The target was the minor tail protein.

Target sequence: MADIVFPGVTAGGPIGQDYLPANYDLVLYKGDFFSMTITLKDAAQAPIDLTGYTAQCSIRPTVGSTEAYNATLTITPALGTVDVLFPSSVTATLTAGDYVWDFQLTQADGNVRTYFTGDVKVYGEVTTP

Starting minibinder sequence: SDVFYVVFNIDGIPILLKYTDERQIKALEKLLKKKGYKLEVKDIKGTRYRIFTPPNEEPIEFN

A model of the two together, with the target as the first chain:
Amino acid sequence: MADIVFPGVTAGGPIGQDYLPANYDLVLYKGDFFSMTITLKDAAQAPIDLTGYTAQCSIRPTVGSTEAYNATLTITPALGTVDVLFPSSVTATLTAGDYVWDFQLTQADGNVRTYFTGDVKVYGEVTTP
Amino acid sequence: SDVFYVVFNIDGIPILLKYTDERQIKALEKLLKKKGYKLEVKDIKGTRYRIFTPPNEEPIEFN
């Protein structure tokens, strides 16, 4: 498989100054699965070894809600990938409407970093299983 | 067939999101075009890649 190489843009400033998660919106259909594969690379565009990492991905009605819909996450550390799956069993429990989501990694040392935040639009289903 | 990516640059580190489900891709293309994402199409070793990048960010250059 060809590896797509993108030259990086130099990040601004020292630690903690300009870091923000990417703002990215999702579209889900109630009752249908949703999946994507996230690949993390270093500045040389080699996959980051994710040994010892864990991942978290949740959809919530609003920021801070205790109501949460969680993805199933599968990390392949040597490839630097996280497969994100919201199974149909989870998406069937959503009510159509507007939600928020984020994606986080917890590093081997326990430090948490949020990579994505955004809105989720959930469309209702016509057919119920 | 085409390989579909959305690519972000976070702190100089590229993060790639790959989608394989055609229904999800169709909905995503519509949304991303509406939001002004830039589309590049590249043919690499007989595989066509459709690559979306966010608007108003510095471009990720190919070498």

Every structure and binding effect described here was a computational prediction, and none was measured.

The first variant carried I51L, in strand 4 of the binder, and came out behind the starting design in the prediction. I51 had rested against target I4 and F6, whereas leucine only grazed I4. Binder L28 also lost contact with target Y24. Leucine has the same size as isoleucine but branches farther from the backbone, so shape probably mattered. The starting design remained the parent, the best design so far and the base for new changes.

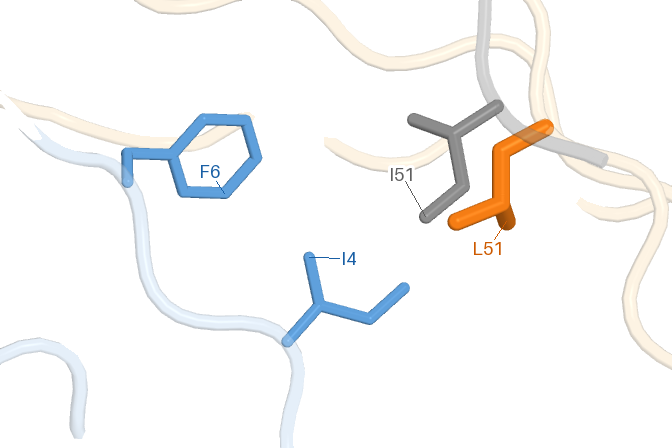
I51L is shown with target I4 and F6, with the old side chain in gray, the new one in orange and target residues in blue. Throughout, dashed lines are the polar contacts of just the one model drawn; a bond that most other predictions lack is treated as absent in the text.

L31K in helix 1, paired with Y49W in strand 4, was predicted to be strongly deleterious. In the parent, L31 lay against target D25 and Y49 against target I4. A lysine near an aspartate might look attractive, but the variant could not be placed reliably on the target, so no new contacts could be read and neither change could be singled out.

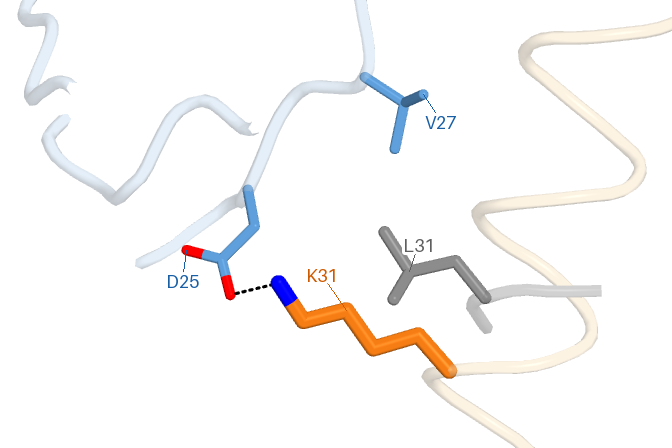
L31K is shown with target D25 and V27.

A variant combining V6A in strand 1 with the loop change I60V was expected to be a much weaker binder. Alanine still touched target Y24, as valine had. V60 kept the contact with target F6 and added I4, while binder E58 reached target P7. These contacts did not explain the drop. Both changes removed hydrophobic bulk, and alanine favors strands less than valine, so looser packing or a less stable strand was possible.

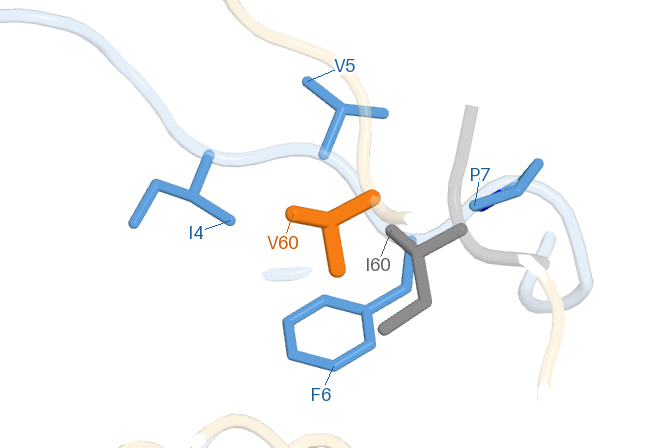
I60V is shown with target I4, V5, F6 and P7, with the old binder laid onto the new pose.

With K35E, in helix 1, the binder was predicted to bind more weakly. K35 had lain along target D25 and formed a salt bridge with it. Glutamate put a negative charge beside that aspartate instead, and exchanging attraction for repulsion was the likely cost.

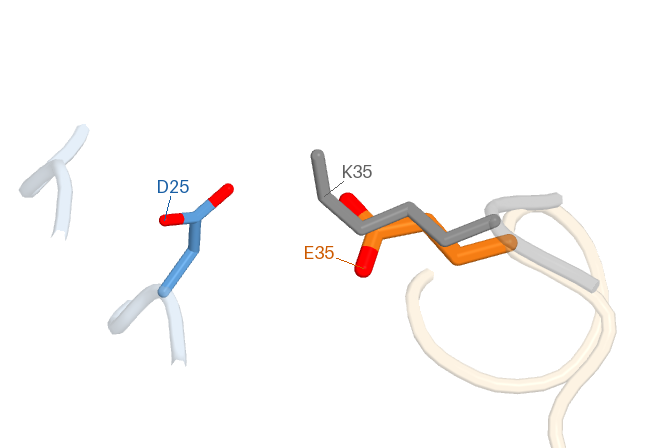
K35E is shown with target D25.

Changing the binder's C-terminal residues together, F62V and N63W, left it behind the parent in the prediction. F62 had brushed target I4 and N63 had made no lasting contact, and neither replacement settled on the target. Farther away, binder Q24 lost its hydrogen bond to the backbone of target F33, and binder L31 left target D25. The large tryptophan brought no evident benefit, though either change could have caused the losses.

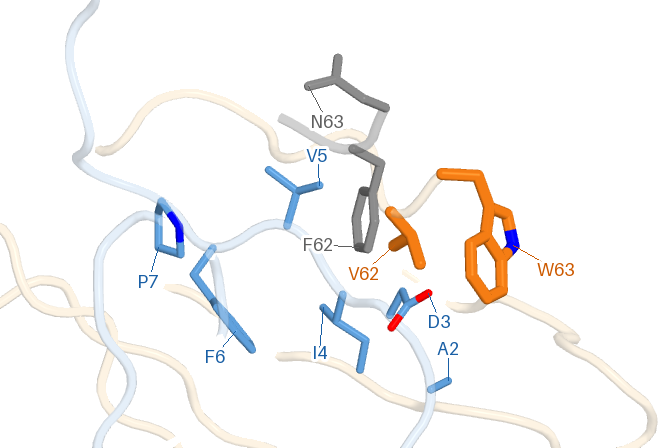
F62V and N63W are shown with target A2, D3, I4, V5, F6 and P7.

The variant with L31Y and Y49W was predicted to bind far more weakly. Y31 kept leucine's contact with target D25 and added a hydrogen bond to it, and binder E61 gained a backbone hydrogen bond to target Q45. However, W49 no longer held target I4, and binder Y5, V7 and L28 lost target I4, F6 and Y24, respectively. The new polar bonds apparently could not repay the lost packing. Y49W was a suspect in both pairings, but position 31 had changed each time too.

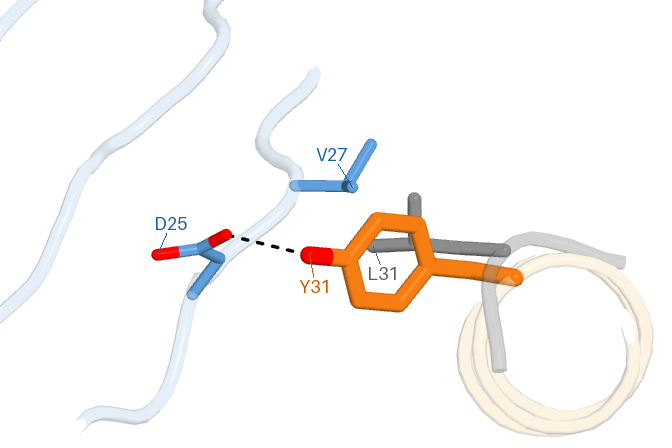
L31Y is shown with target D25 and V27.

I13D and P14L, neighbors in strand 2, were together predicted to be beneficial. I13 had leaned on target K41, whereas aspartate only skimmed K41, D42, A43 and I48. L14 preserved proline's backbone hydrogen bond with target K41 and its contact with Q45, while its side-chain packing moved from K41 to F6. Binder L16 also gained contact with target T39. Leucine suits a strand better than proline and offers more surface to an aromatic ring, a plausible benefit, although the changes were not separated. This variant became the parent.

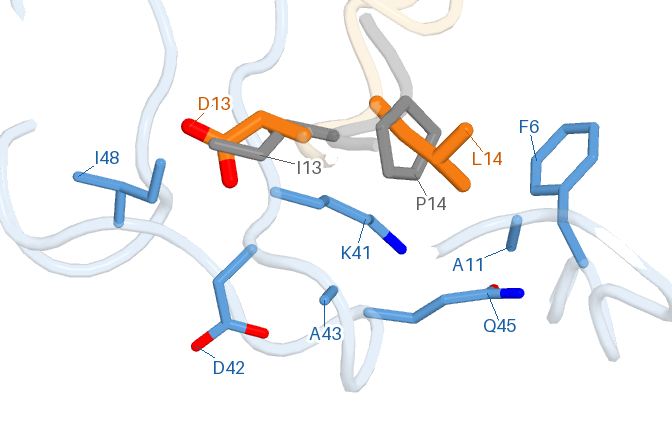
P14L and I13D are shown with target F6, K41, D42, A43, Q45 and I48.

Introducing F8V in strand 1 along with L28Y in helix 1 put the design far behind in the prediction. F8 had nestled among target A22, Y24 and F116, and L28 had also touched Y24. The variant had no trustworthy bound structure. Shrinking one side chain and enlarging another around the same tyrosine may have spoiled the fit.

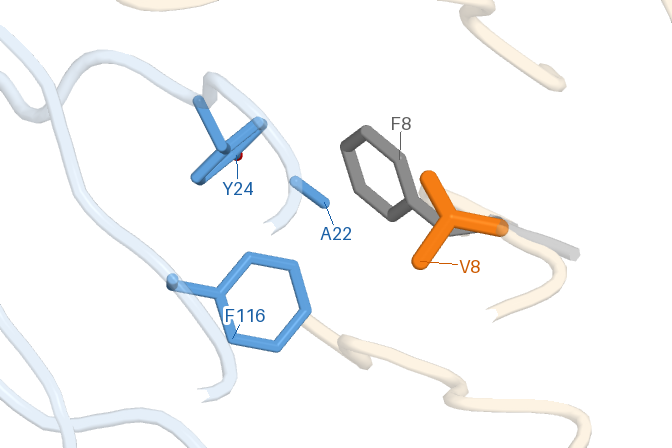
F8V is shown with target A22, Y24 and F116.

D21P, in the loop between strand 2 and helix 1, was predicted to be highly deleterious. Proline kept aspartate's contact with target F33 and added S35. Elsewhere, binder D11 gained a salt bridge with target R113, and binder I15 reached target L40. Yet binder Q24 lost its hydrogen bond to the backbone of target S35, and binder K35 no longer lay snugly against target D25. Proline's rigid ring may have disturbed how the following helix was presented.

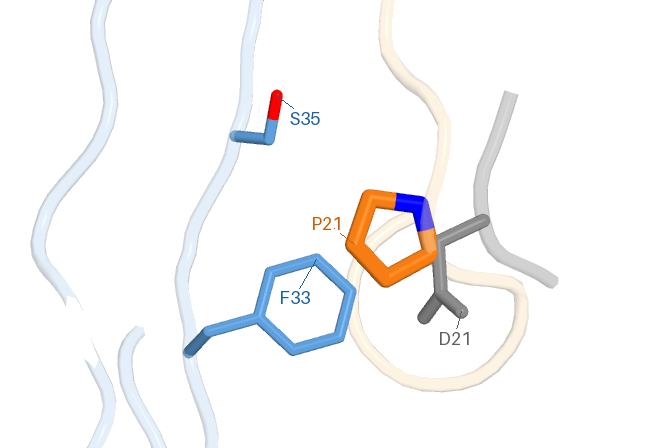
D21P is shown with target F33 and S35.

The I51V variant was expected to be a stronger binder. In this parent, I51 sat against target F6, while valine made only light contact with I4 and F6. Binder D13 settled against target D42 and hydrogen-bonded to the backbone of A43. Against that, binder D11 came near the like-charged target D18, and binder L16 and A27 lost contact with target T39 and V27, respectively.

Light contact alone could not explain the gain, since leucine had also barely reached the target here. Valine, unlike leucine, keeps isoleucine's strand-favoring branch at the beta carbon, and its smaller size may have let the interface settle. The new parent carried I13D, P14L and I51V.

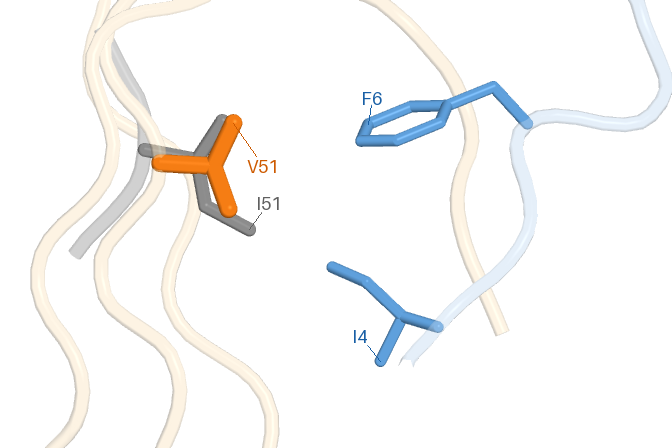
I51V is shown with target I4 and F6.

I44K, in strand 3, was predicted to weaken binding. Isoleucine had only brushed target I4, and lysine found no stable partner. The binder shifted, bringing L14, I15 and L16 against target K41, L40 and T39, respectively. Meanwhile, binder Y5 and V7 lost target I4 and F6, and binder N9 lost its backbone hydrogen bond with target Q17. A charge at this position may have unsettled the hydrophobic surface holding the target's N-terminal segment.

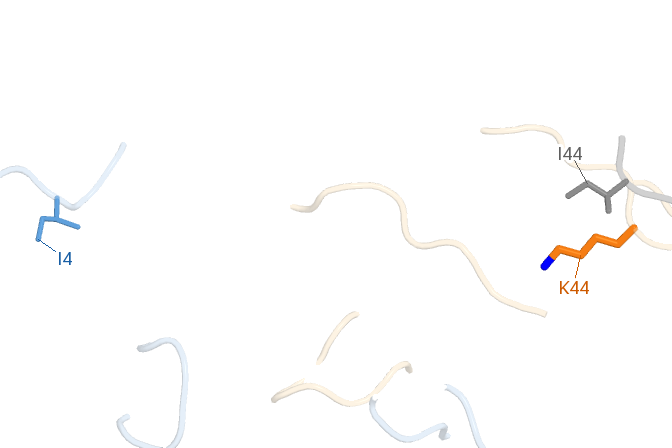
I44K is shown with target I4.

When I44K was combined with T47I in strand 4, the variant came out behind in the prediction. K44 gave up the faint contact with target I4, and position 47 engaged the target with neither side chain. Binder D11 gained a salt bridge with target R113, but binder Y5 and V7 again lost target I4 and F6, and binder I10 left target Y19. The repeated losses pointed to the lysine, which T47I did not offset.

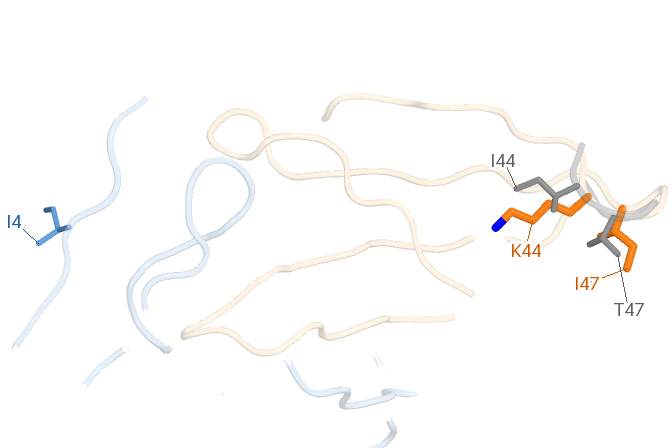
I44K and T47I are shown with target I4.

F8L alone was expected to make a much weaker binder. With the phenylalanine gone from its place among target A22, Y24 and F116, no dependable binding arrangement emerged. Leucine is hydrophobic but lacks a broad, flat ring. Together with the earlier variant containing F8V, this suggested that the site needed aromatic size and shape as well as hydrophobicity.

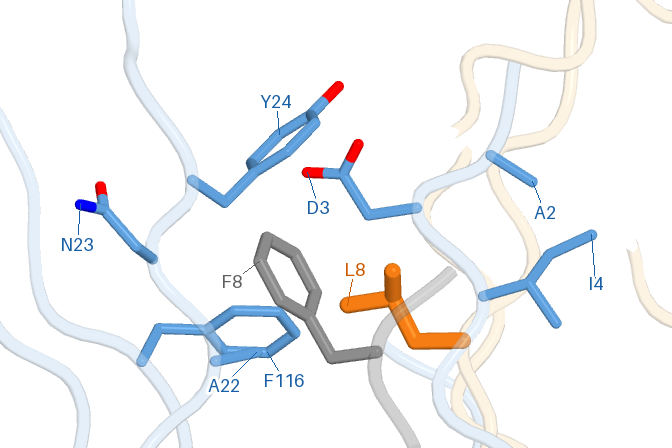
F8L is shown with target A22, Y24, F116 and nearby residues.

I10V in strand 1, together with D13I, was predicted to be neutral. Valine kept isoleucine's contacts with target Q17, Y19 and L20. I13 exchanged aspartate's contact with target D42 and hydrogen bond to A43 for hydrophobic contacts with target I48 and Y115. Binder D11 moved away from the like-charged target D18 and onto Y19 and L20, while binder L31 lost target V27. Gains and losses seemed to balance, and the parent was retained.

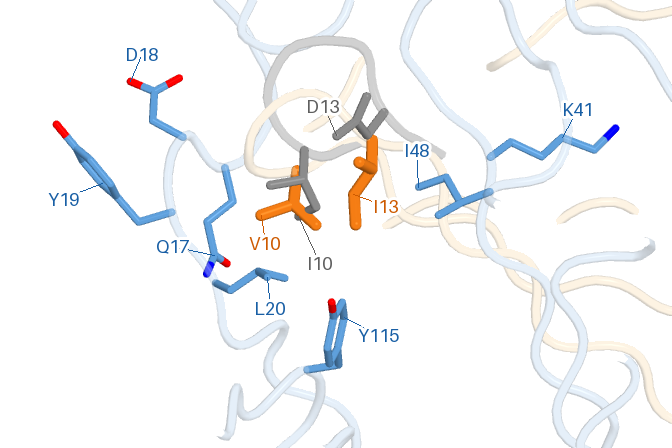
I10V and D13I are shown with target Q17, Y19, L20, I48 and Y115.

By itself, I10V was predicted to bind much more weakly than the parent. Valine left target Q17, Y19 and L20 for Y115, and binder N9 and D11 both lost backbone hydrogen bonds with target Q17. A new salt bridge from binder D11 to target R113 evidently did not compensate. Comparison with the preceding variant implied that D13I had made the shorter side chain tolerable, perhaps by supplying hydrophobic support nearby.

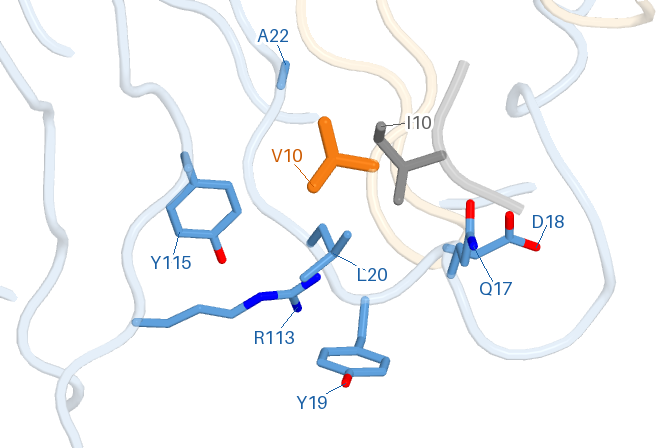
I10V is shown with target Q17, Y19, L20 and Y115.

V7L in strand 1 and L16E in strand 2 together fell far behind in the prediction. V7 and L16 had both touched target F6, and L16 had also contacted K41 and formed a backbone hydrogen bond with T39. The variant's position on the target was too uncertain to interpret. Glutamate might have paired with K41, but a charge beside F6 could be costly, as could the altered branching at position 7.

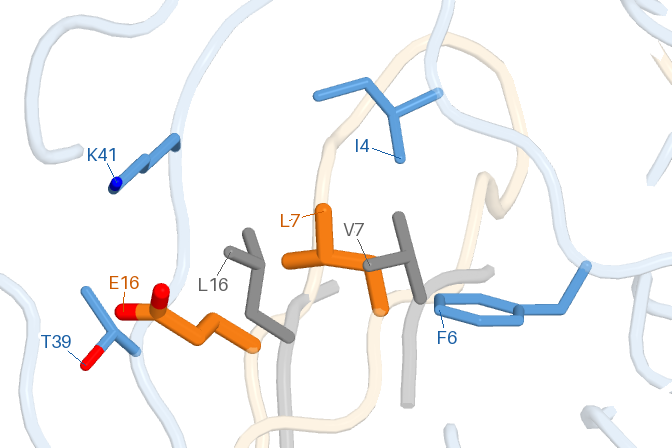
L16E and V7L are shown with target I4, F6, T39 and K41.

The L16M variant was expected to be a weaker binder. Methionine kept the backbone hydrogen bond with target T39 and the contact with K41, but lost F6. As the binder shifted, its I10 moved from target Q17 and L20 toward A22, Y115 and F116, and its N9 lost the backbone bond with Q17. The flexible methionine may have located the strand less precisely than leucine.

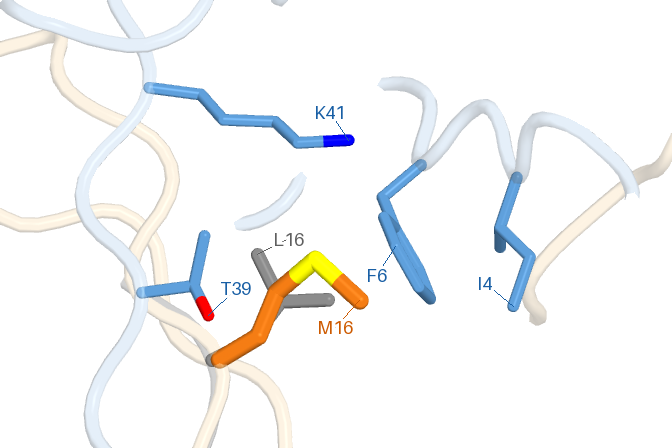
L16M is shown with target I4, F6, T39 and K41.

L16Y was predicted to be deleterious. Tyrosine retained leucine's contacts with target F6 and K41 and the backbone bond with T39, so the local contacts did not explain the result. Nearby, binder G12 gained a backbone hydrogen bond with target A43, while binder D13 lost its hold on D42 and A43. Binder L31 also left target V27. Across the variants at position 16, leucine's compact shape appeared to fit best.

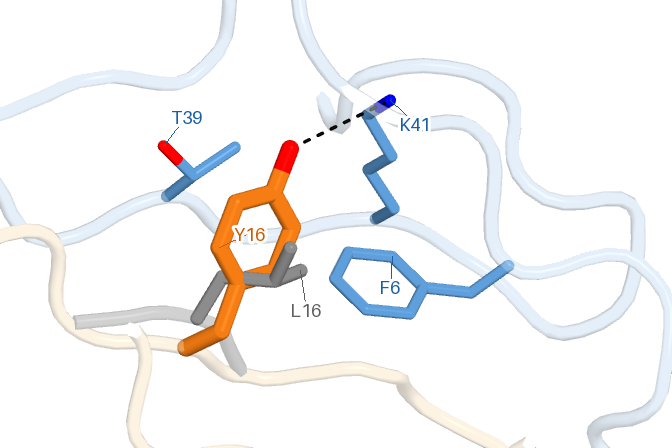
L16Y is shown with target F6, T39 and K41.

The best design overall carried I13D, P14L and I51V. Its modelled interface was confident, and it was predicted to bind more tightly than the starting design.

Final sequence: SDVFYVVFNIDGDLILLKYTDERQIKALEKLLKKKGYKLEVKDIKGTRYRVFTPPNEEPIEFN

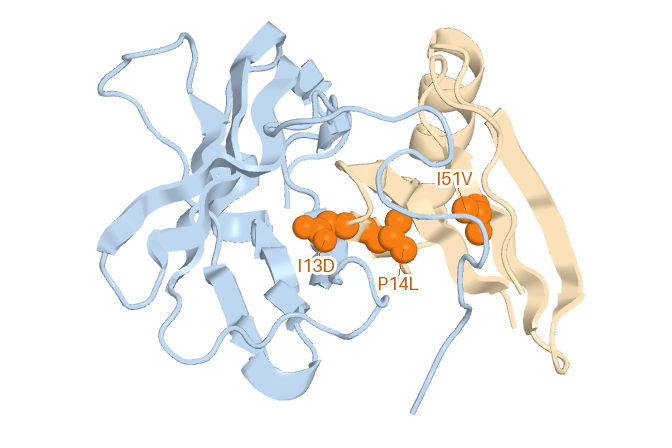
The final complex is shown with the target in pale blue, the binder in pale orange and the side chains changed by I13D, P14L and I51V as orange spheres.

The predictions favored a binder that paired its backbone with the target's: binder L14, L16 and K18 with target K41, T39 and T37, and binder N9 and D11 with target Q17. Hydrophobic side chains accompanied this pairing. Phenylalanine at binder position 8 fitted among target A22, Y24 and F116, with binder I15, L17 and Y19 extending that surface, though these were never varied. Isoleucine suited position 10, where valine was tolerated only alongside I13. Around target I4 and F6, the favored binder had V7, leucines at 14 and 16, uncharged I44, Y49 and the small, beta-branched V51. On the helix, a positive charge at position 35 complemented target D25, and binder Q24 bonded to the backbone of target F33 and S35.

The predictions argued against a smaller aliphatic residue at binder position 8, proline at 21, a negative charge at 35, lysine at 44, leucine at 51, and methionine or tyrosine at 16. Tryptophan at 49 remained suspect but was never tested alone. Above all, they favored preserving the packing around target I4, F6 and Y24 and the backbone pairing, since an extra hydrogen bond or salt bridge elsewhere repeatedly failed to make up for losses there.